The target is a conjugal transfer protein.

Target sequence: MNTKIRSRTSFPRVLEENLYQAYQEGKRSVDFLLLFPVSEQERDQIILQVKSYSVVLDAKWRFGTVLFTAYIRH

Starting antibody Fv, with its heavy chain (HC) and light chain (LC) each numbered sequentially: VH: QVQLVQSGAEVKKPGSSVKVSCKASGGGSINFVDSWVRQAPGQGLEWMGGISNISGTANYAQKFQGRVTITADESTSTAYMELSSLRSEDTAVYYCARTFIPNGSPAPFRIWGQGTMVTVSS VL: DIQMTQSPSTLSASVGDRVTITCRASQSISNWLAWYQQKPGKAPKLLIYKADWLPSGVPSRFSGSGSGTEFTLTISSLQPDDFATYYCQQYYTAVWTFGGGTKVEIK

Every structure here, and every verdict on whether a swap helps, harms or preserves binding, comes from computation rather than measurement.

Q: How does HC p.Arg110Thr, in CDR-H3, compare with the starting design?

A: It ranks worse, so the starting design remains the baseline. HC Arg110 forms salt bridges with target Glu16 and Glu17 and lies against Tyr20, all on one helix. The mutant cannot be placed reliably, but a short, neutral threonine presumably lacks the reach and charge to pair with those glutamates.

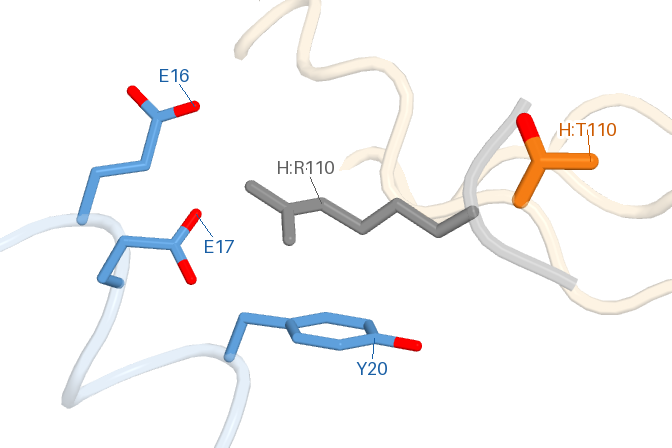
HC p.Arg110Thr is overlaid on the baseline pose near target Glu16, Glu17 and Tyr20, with the old side chain gray, the new one orange and target residues blue. Each close-up shows one of several predicted models, with close polar atoms joined by dashes; the text follows the consensus of the predictions, so the two can differ.

Q: What does HC p.Asn103Lys do in the same loop?

A: Predicted binding is much stronger, and this mutant becomes the baseline. The asparagine rests against target Ser52 and Tyr53, whereas the lysine keeps only Ser52. Elsewhere, LC Tyr49 gains contact with target Glu16, and HC Gln1 leaves target Gln24. No new salt bridge appears, and these small shifts do not explain so large a gain.

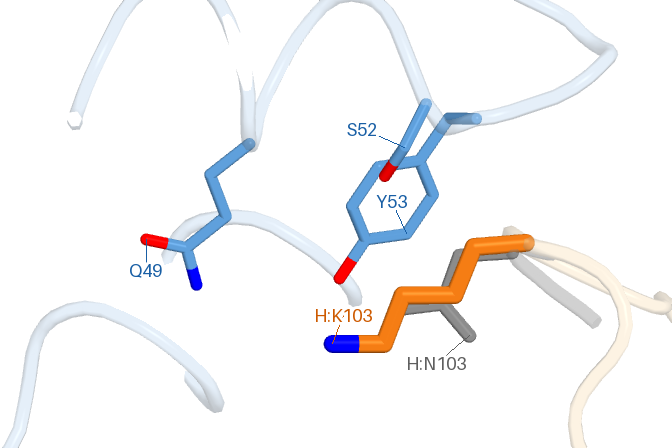
HC p.Asn103Lys is shown with target Gln49, Ser52 and Tyr53.

Q: In CDR-L2, what follows from LC p.Trp53Leu?

A: Predicted affinity decreases sharply, and the swap is dropped. LC Trp53 lies against target Pro12 and Arg13, and a broad aromatic face is a good partner for both a proline ring and an arginine side chain. Leucine probably offers too little surface, though the mutant has no dependable model to confirm this.

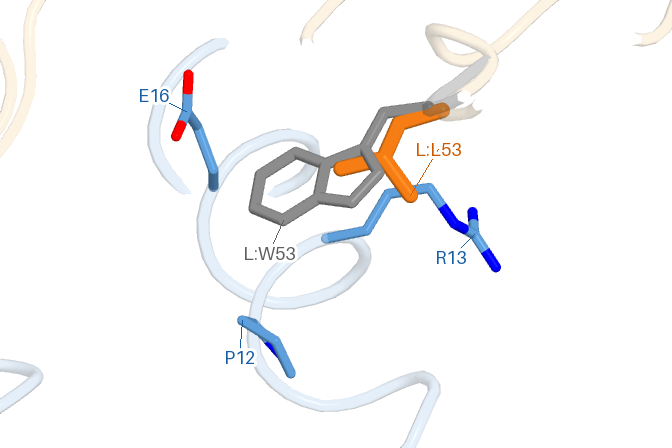
LC p.Trp53Leu is overlaid on the baseline pose beside target Pro12, Arg13 and Glu16.

Q: How does HC p.Phe100Ile fare in CDR-H3?

A: It ranks far worse and is not kept. HC Phe100 nestles among target Glu16, Leu19, Tyr20, Tyr23 and Val55, while isoleucine reaches only the tyrosines. HC Asn31 also loses its backbone hydrogen bond to target Ser54. Gains at the edges, with target Gln21, Gln24 and Arg73, apparently cannot make up for underfilling this largely hydrophobic site.

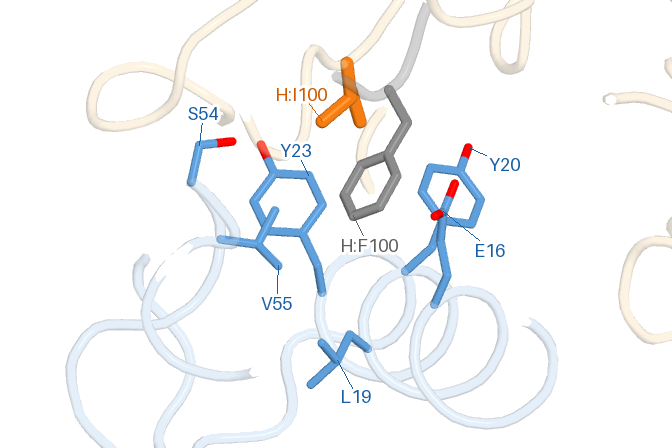
HC p.Phe100Ile is shown among target Glu16, Leu19, Tyr20, Tyr23, Ser54 and Val55.

Q: What is the effect of HC p.Gly27Met in CDR-H1?

A: The swap is predicted to impair binding severely, so the glycine stays. HC Gly27 only grazes target Tyr23, and the mutant's placement is too uncertain to read contacts from. Methionine may crowd the site or disfavor a loop shape that glycine allows, but the cause is unresolved.

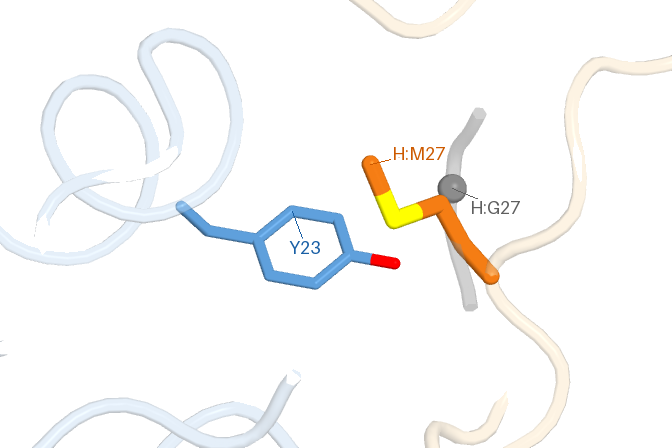
HC p.Gly27Met is shown next to target Tyr23.

Q: Back in CDR-L2, how does LC p.Trp53Phe rank?

A: Far worse, leaving the baseline unchanged. As with leucine, no trustworthy pose emerges. Phenylalanine is aromatic, so a ring alone is not enough here. Both results suggest that the surface formed by target Pro12 and Arg13 calls for tryptophan's larger indole.

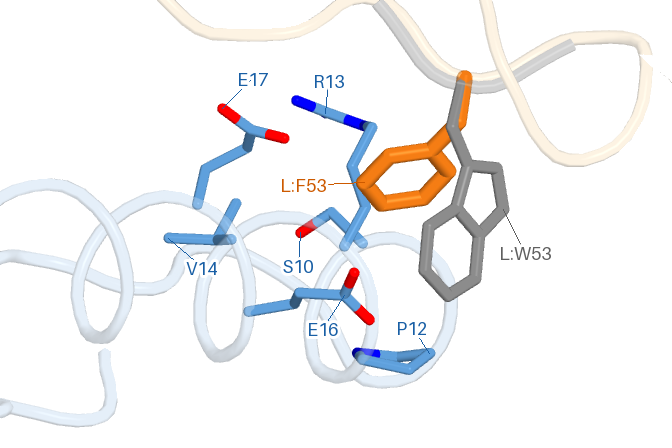
LC p.Trp53Phe is overlaid on the baseline pose near target Pro12, Arg13, Glu16 and Glu17.

Q: Further along the light chain, what does LC p.Ser56Tyr do?

A: Predicted affinity increases, and the swap joins the baseline. Serine contributes a backbone hydrogen bond to target Glu17. Tyrosine keeps that bond, settles against Glu17 and Asn18, and hydrogen-bonds to Asn18. LC Leu54 also gains a backbone hydrogen bond to target Arg13. A ring with a polar tip seems well suited to this polar stretch of helix, adding surface and hydrogen bonding together.

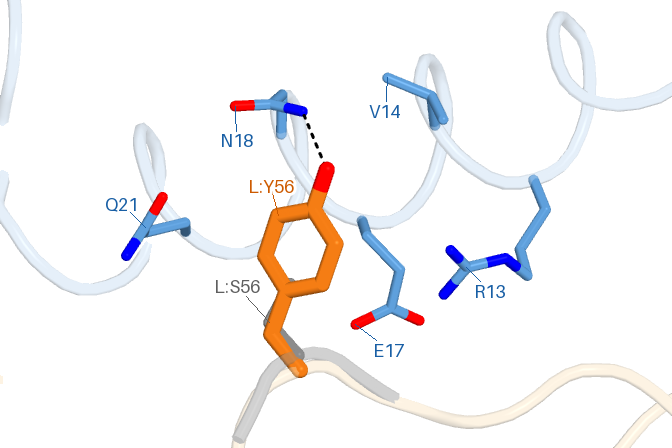
LC p.Ser56Tyr is shown with target Arg13, Val14, Glu17, Asn18 and Gln21.

Q: What happens with HC p.Ile101Gly in CDR-H3?

A: The mutant ranks better and takes over as the baseline. Isoleucine only brushes target Ser54, and glycine makes similarly faint contact with target Glu16 and Tyr53. Meanwhile, HC Pro102 replaces HC Lys103 against target Ser52. Since neither residue at 101 touches much, the benefit may come from giving the loop room or flexibility to settle.

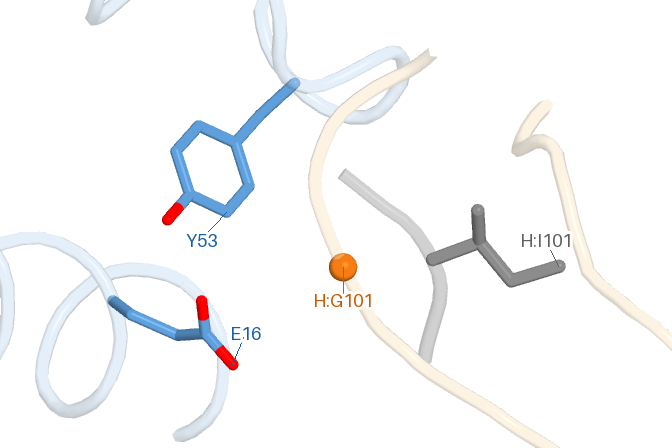
HC p.Ile101Gly is shown near target Glu16 and Tyr53.

Q: How does HC p.Arg110Trp compare with this baseline?

A: Predicted binding is much weaker, so arginine is retained. Tryptophan still meets target Tyr20 but gives up the salt bridges to Glu16 and Glu17. With both a small and a large neutral replacement falling short, positive charge looks like the key property at this position.

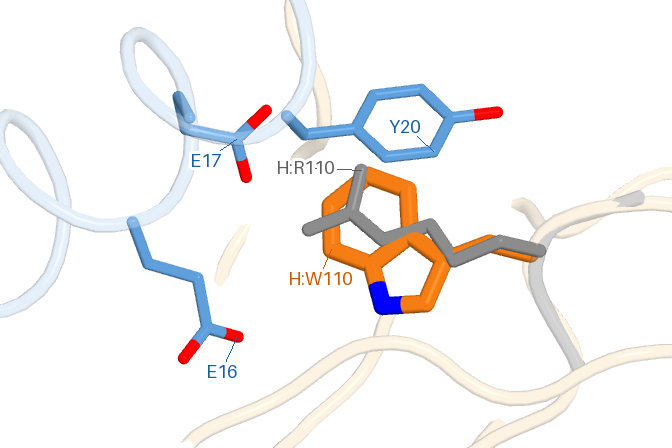
HC p.Arg110Trp is shown with target Glu16, Glu17 and Tyr20.

Q: In the framework, what comes of LC p.Tyr49Ile?

A: Predicted affinity is about the same, and the baseline keeps its tyrosine. LC Tyr49 lies against target Glu16 and Glu17 and hydrogen-bonds to Glu17, while isoleucine scarcely reaches either. LC Leu54 loses its backbone bond to target Arg13, but LC Trp53 gains contact with Glu16. Either that gain compensates, or the tyrosine's contacts matter less than they appear to.

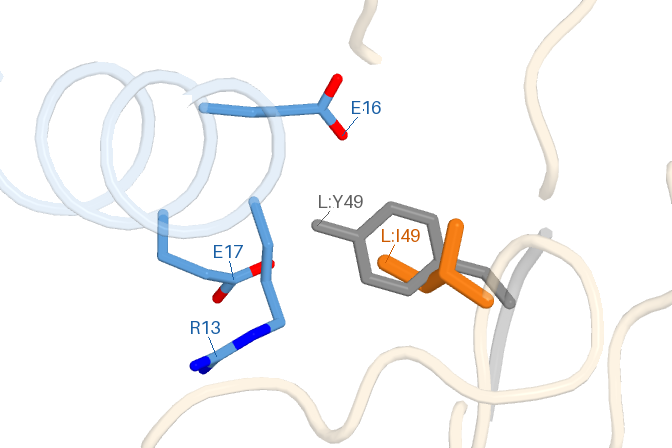
LC p.Tyr49Ile is shown near target Arg13, Glu16 and Glu17.

Q: What does HC p.Gly101Leu do?

A: It ranks far worse and is set aside. In place of glycine's light touch on target Glu16 and Tyr53, leucine makes a backbone hydrogen bond to target Ser54. However, HC Phe100 loses Glu16, and contact with target Ser52 passes from HC Pro102 back to HC Lys103. Glycine outranks both isoleucine and leucine, which suggests that bulk here disturbs the seating of neighboring residues.

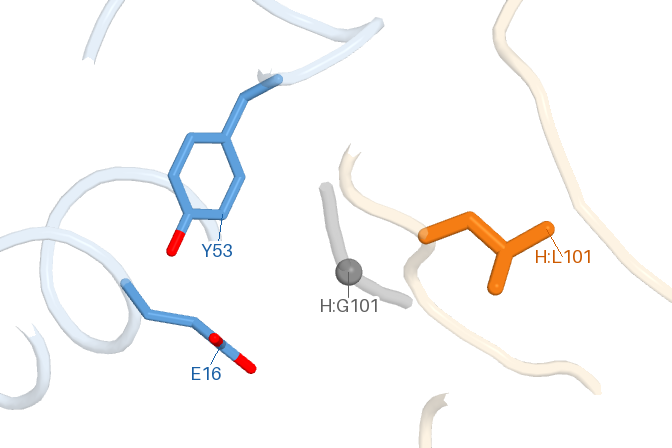
HC p.Gly101Leu is shown near target Glu16 and Tyr53.

Q: How does HC p.Ser29Gly, in CDR-H1, affect the prediction?

A: The ranking is essentially unchanged, and the swap is not adopted. Serine and glycine alike only skim target Ser54 and Arg73, so the serine side chain seems to contribute little at this edge of the interface.

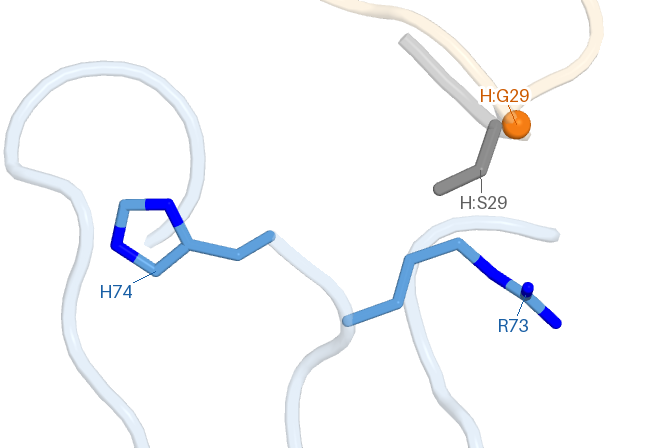
HC p.Ser29Gly is shown with target Arg73 and His74.

Q: What is the result of HC p.Phe100Trp?

A: Predicted binding holds about level, and phenylalanine stays in the baseline. Tryptophan meets the same target residues that phenylalanine now does: Glu16, Leu19, Tyr20, Tyr23, Tyr53 and Val55. HC Lys103 regains target Ser52, while HC Ile111 loses target Tyr20. The site appears to accept a larger aromatic group without rewarding it.

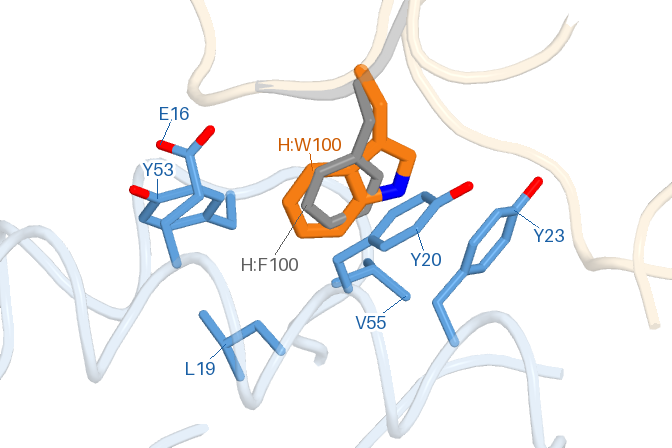
HC p.Phe100Trp is shown among target Glu16, Leu19, Tyr20, Tyr23, Tyr53 and Val55.

Q: At the base of CDR-H3, what does HC p.Arg98Leu do?

A: It ranks about the same and is not carried forward. Both side chains make only marginal contact with target Tyr23. Unlike HC Arg110, this arginine has no salt bridge to the target, which probably explains why its charge is dispensable.

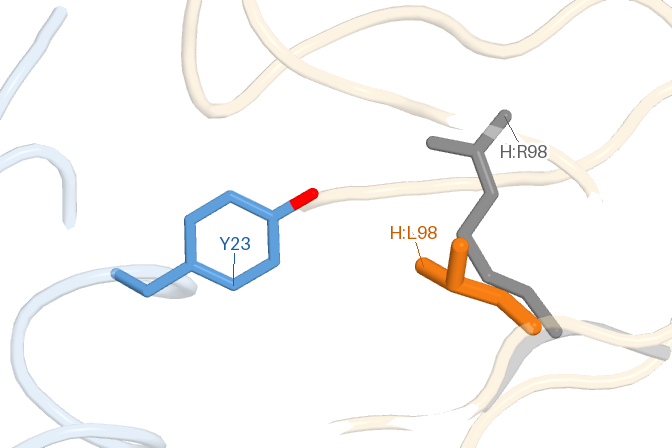
HC p.Arg98Leu is shown next to target Tyr23.

Q: How does HC p.Phe100Tyr fare?

A: Predicted affinity decreases steeply, and the baseline stands. Tyrosine keeps target Tyr20 and Tyr23 but loses Glu16, Leu19, Tyr53 and Val55. The changes spread: HC Ile111 leaves Tyr20, LC Leu54 loses its bond to target Arg13, LC Tyr56 shifts its packing from target Glu17 to Gln21, and HC Ile30 picks up target Arg73. Because the larger tryptophan is tolerated, the likely problem is the hydroxyl at the ring's tip, which would be costly to bury near Leu19 and Val55.

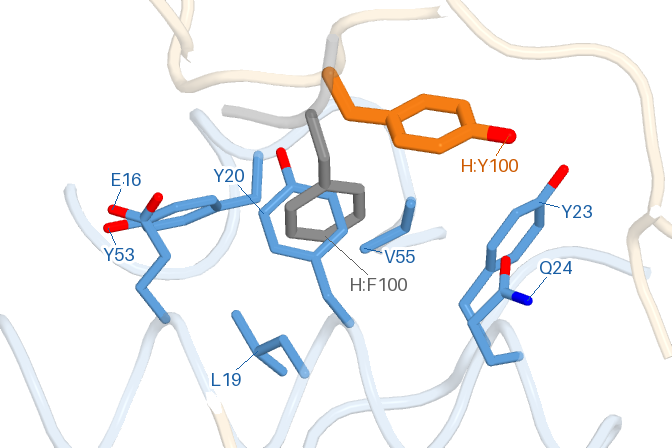
HC p.Phe100Tyr is shown with target Glu16, Leu19, Tyr20, Tyr23, Gln24, Tyr53 and Val55.

Q: And what about HC p.Phe100Leu?

A: This swap is predicted to impair binding heavily and is discarded. Like isoleucine, leucine reaches only target Tyr20 and Tyr23. HC Ile30 gains target Arg73, but HC Pro102, HC Ile111 and LC Leu54 lose their contacts with target Ser52, Tyr20 and Arg13, respectively. Hydrophobicity alone seems insufficient without the length and flat shape of an aromatic side chain.

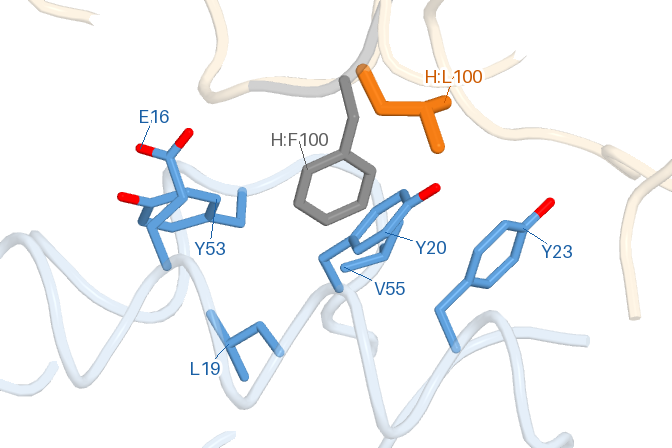
HC p.Phe100Leu is shown among target Glu16, Leu19, Tyr20, Tyr23, Tyr53 and Val55.

The best design overall carries HC p.Ile101Gly/p.Asn103Lys and LC p.Ser56Tyr. It ranks far better than the starting design, and its interface is modelled with confidence.

Final sequence: VH: QVQLVQSGAEVKKPGSSVKVSCKASGGGSINFVDSWVRQAPGQGLEWMGGISNISGTANYAQKFQGRVTITADESTSTAYMELSSLRSEDTAVYYCARTFGPKGSPAPFRIWGQGTMVTVSS VL: DIQMTQSPSTLSASVGDRVTITCRASQSISNWLAWYQQKPGKAPKLLIYKADWLPYGVPSRFSGSGSGTEFTLTISSLQPDDFATYYCQQYYTAVWTFGGGTKVEIK

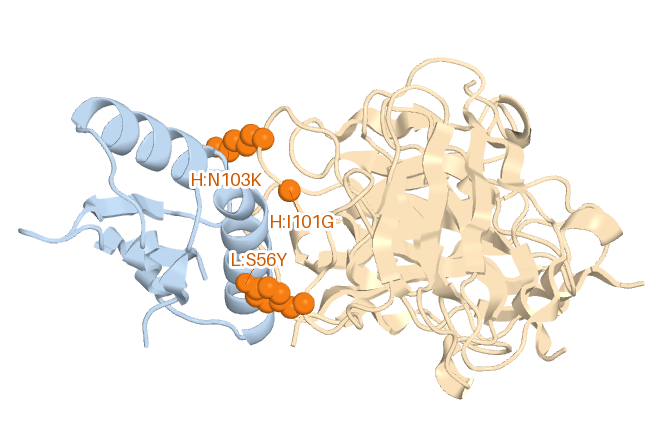
The whole final complex is shown with the target pale blue, the binder pale orange and the side chains that differ from the start as orange spheres.

Q: What does this target want from a binder?

A: The predictions favor an antibody that grips the helical stretch from target Pro12 to Gln24 together with the segment from Ser52 to Val55. Between them, HC 100 needs phenylalanine or tryptophan, reaching beyond target Tyr20 and Tyr23 to Leu19 and Val55. HC 110 favors arginine to pair with target Glu16 and Glu17. LC 53 favors tryptophan against target Pro12 and Arg13, and LC 56 benefits from tyrosine alongside target Glu17 and Asn18.

Glycine is preferred at HC 101 and HC 27. Lysine is favored over asparagine at HC 103, where the final model shows a backbone-to-backbone hydrogen bond with target Ser52, though the reason for the preference is unclear. HC 29, HC 98 and LC 49 each tolerate the swap tried.

The predictions argue against isoleucine, leucine or tyrosine at HC 100, neutral residues at HC 110, smaller side chains at LC 53, and bulk at HC 27 or HC 101.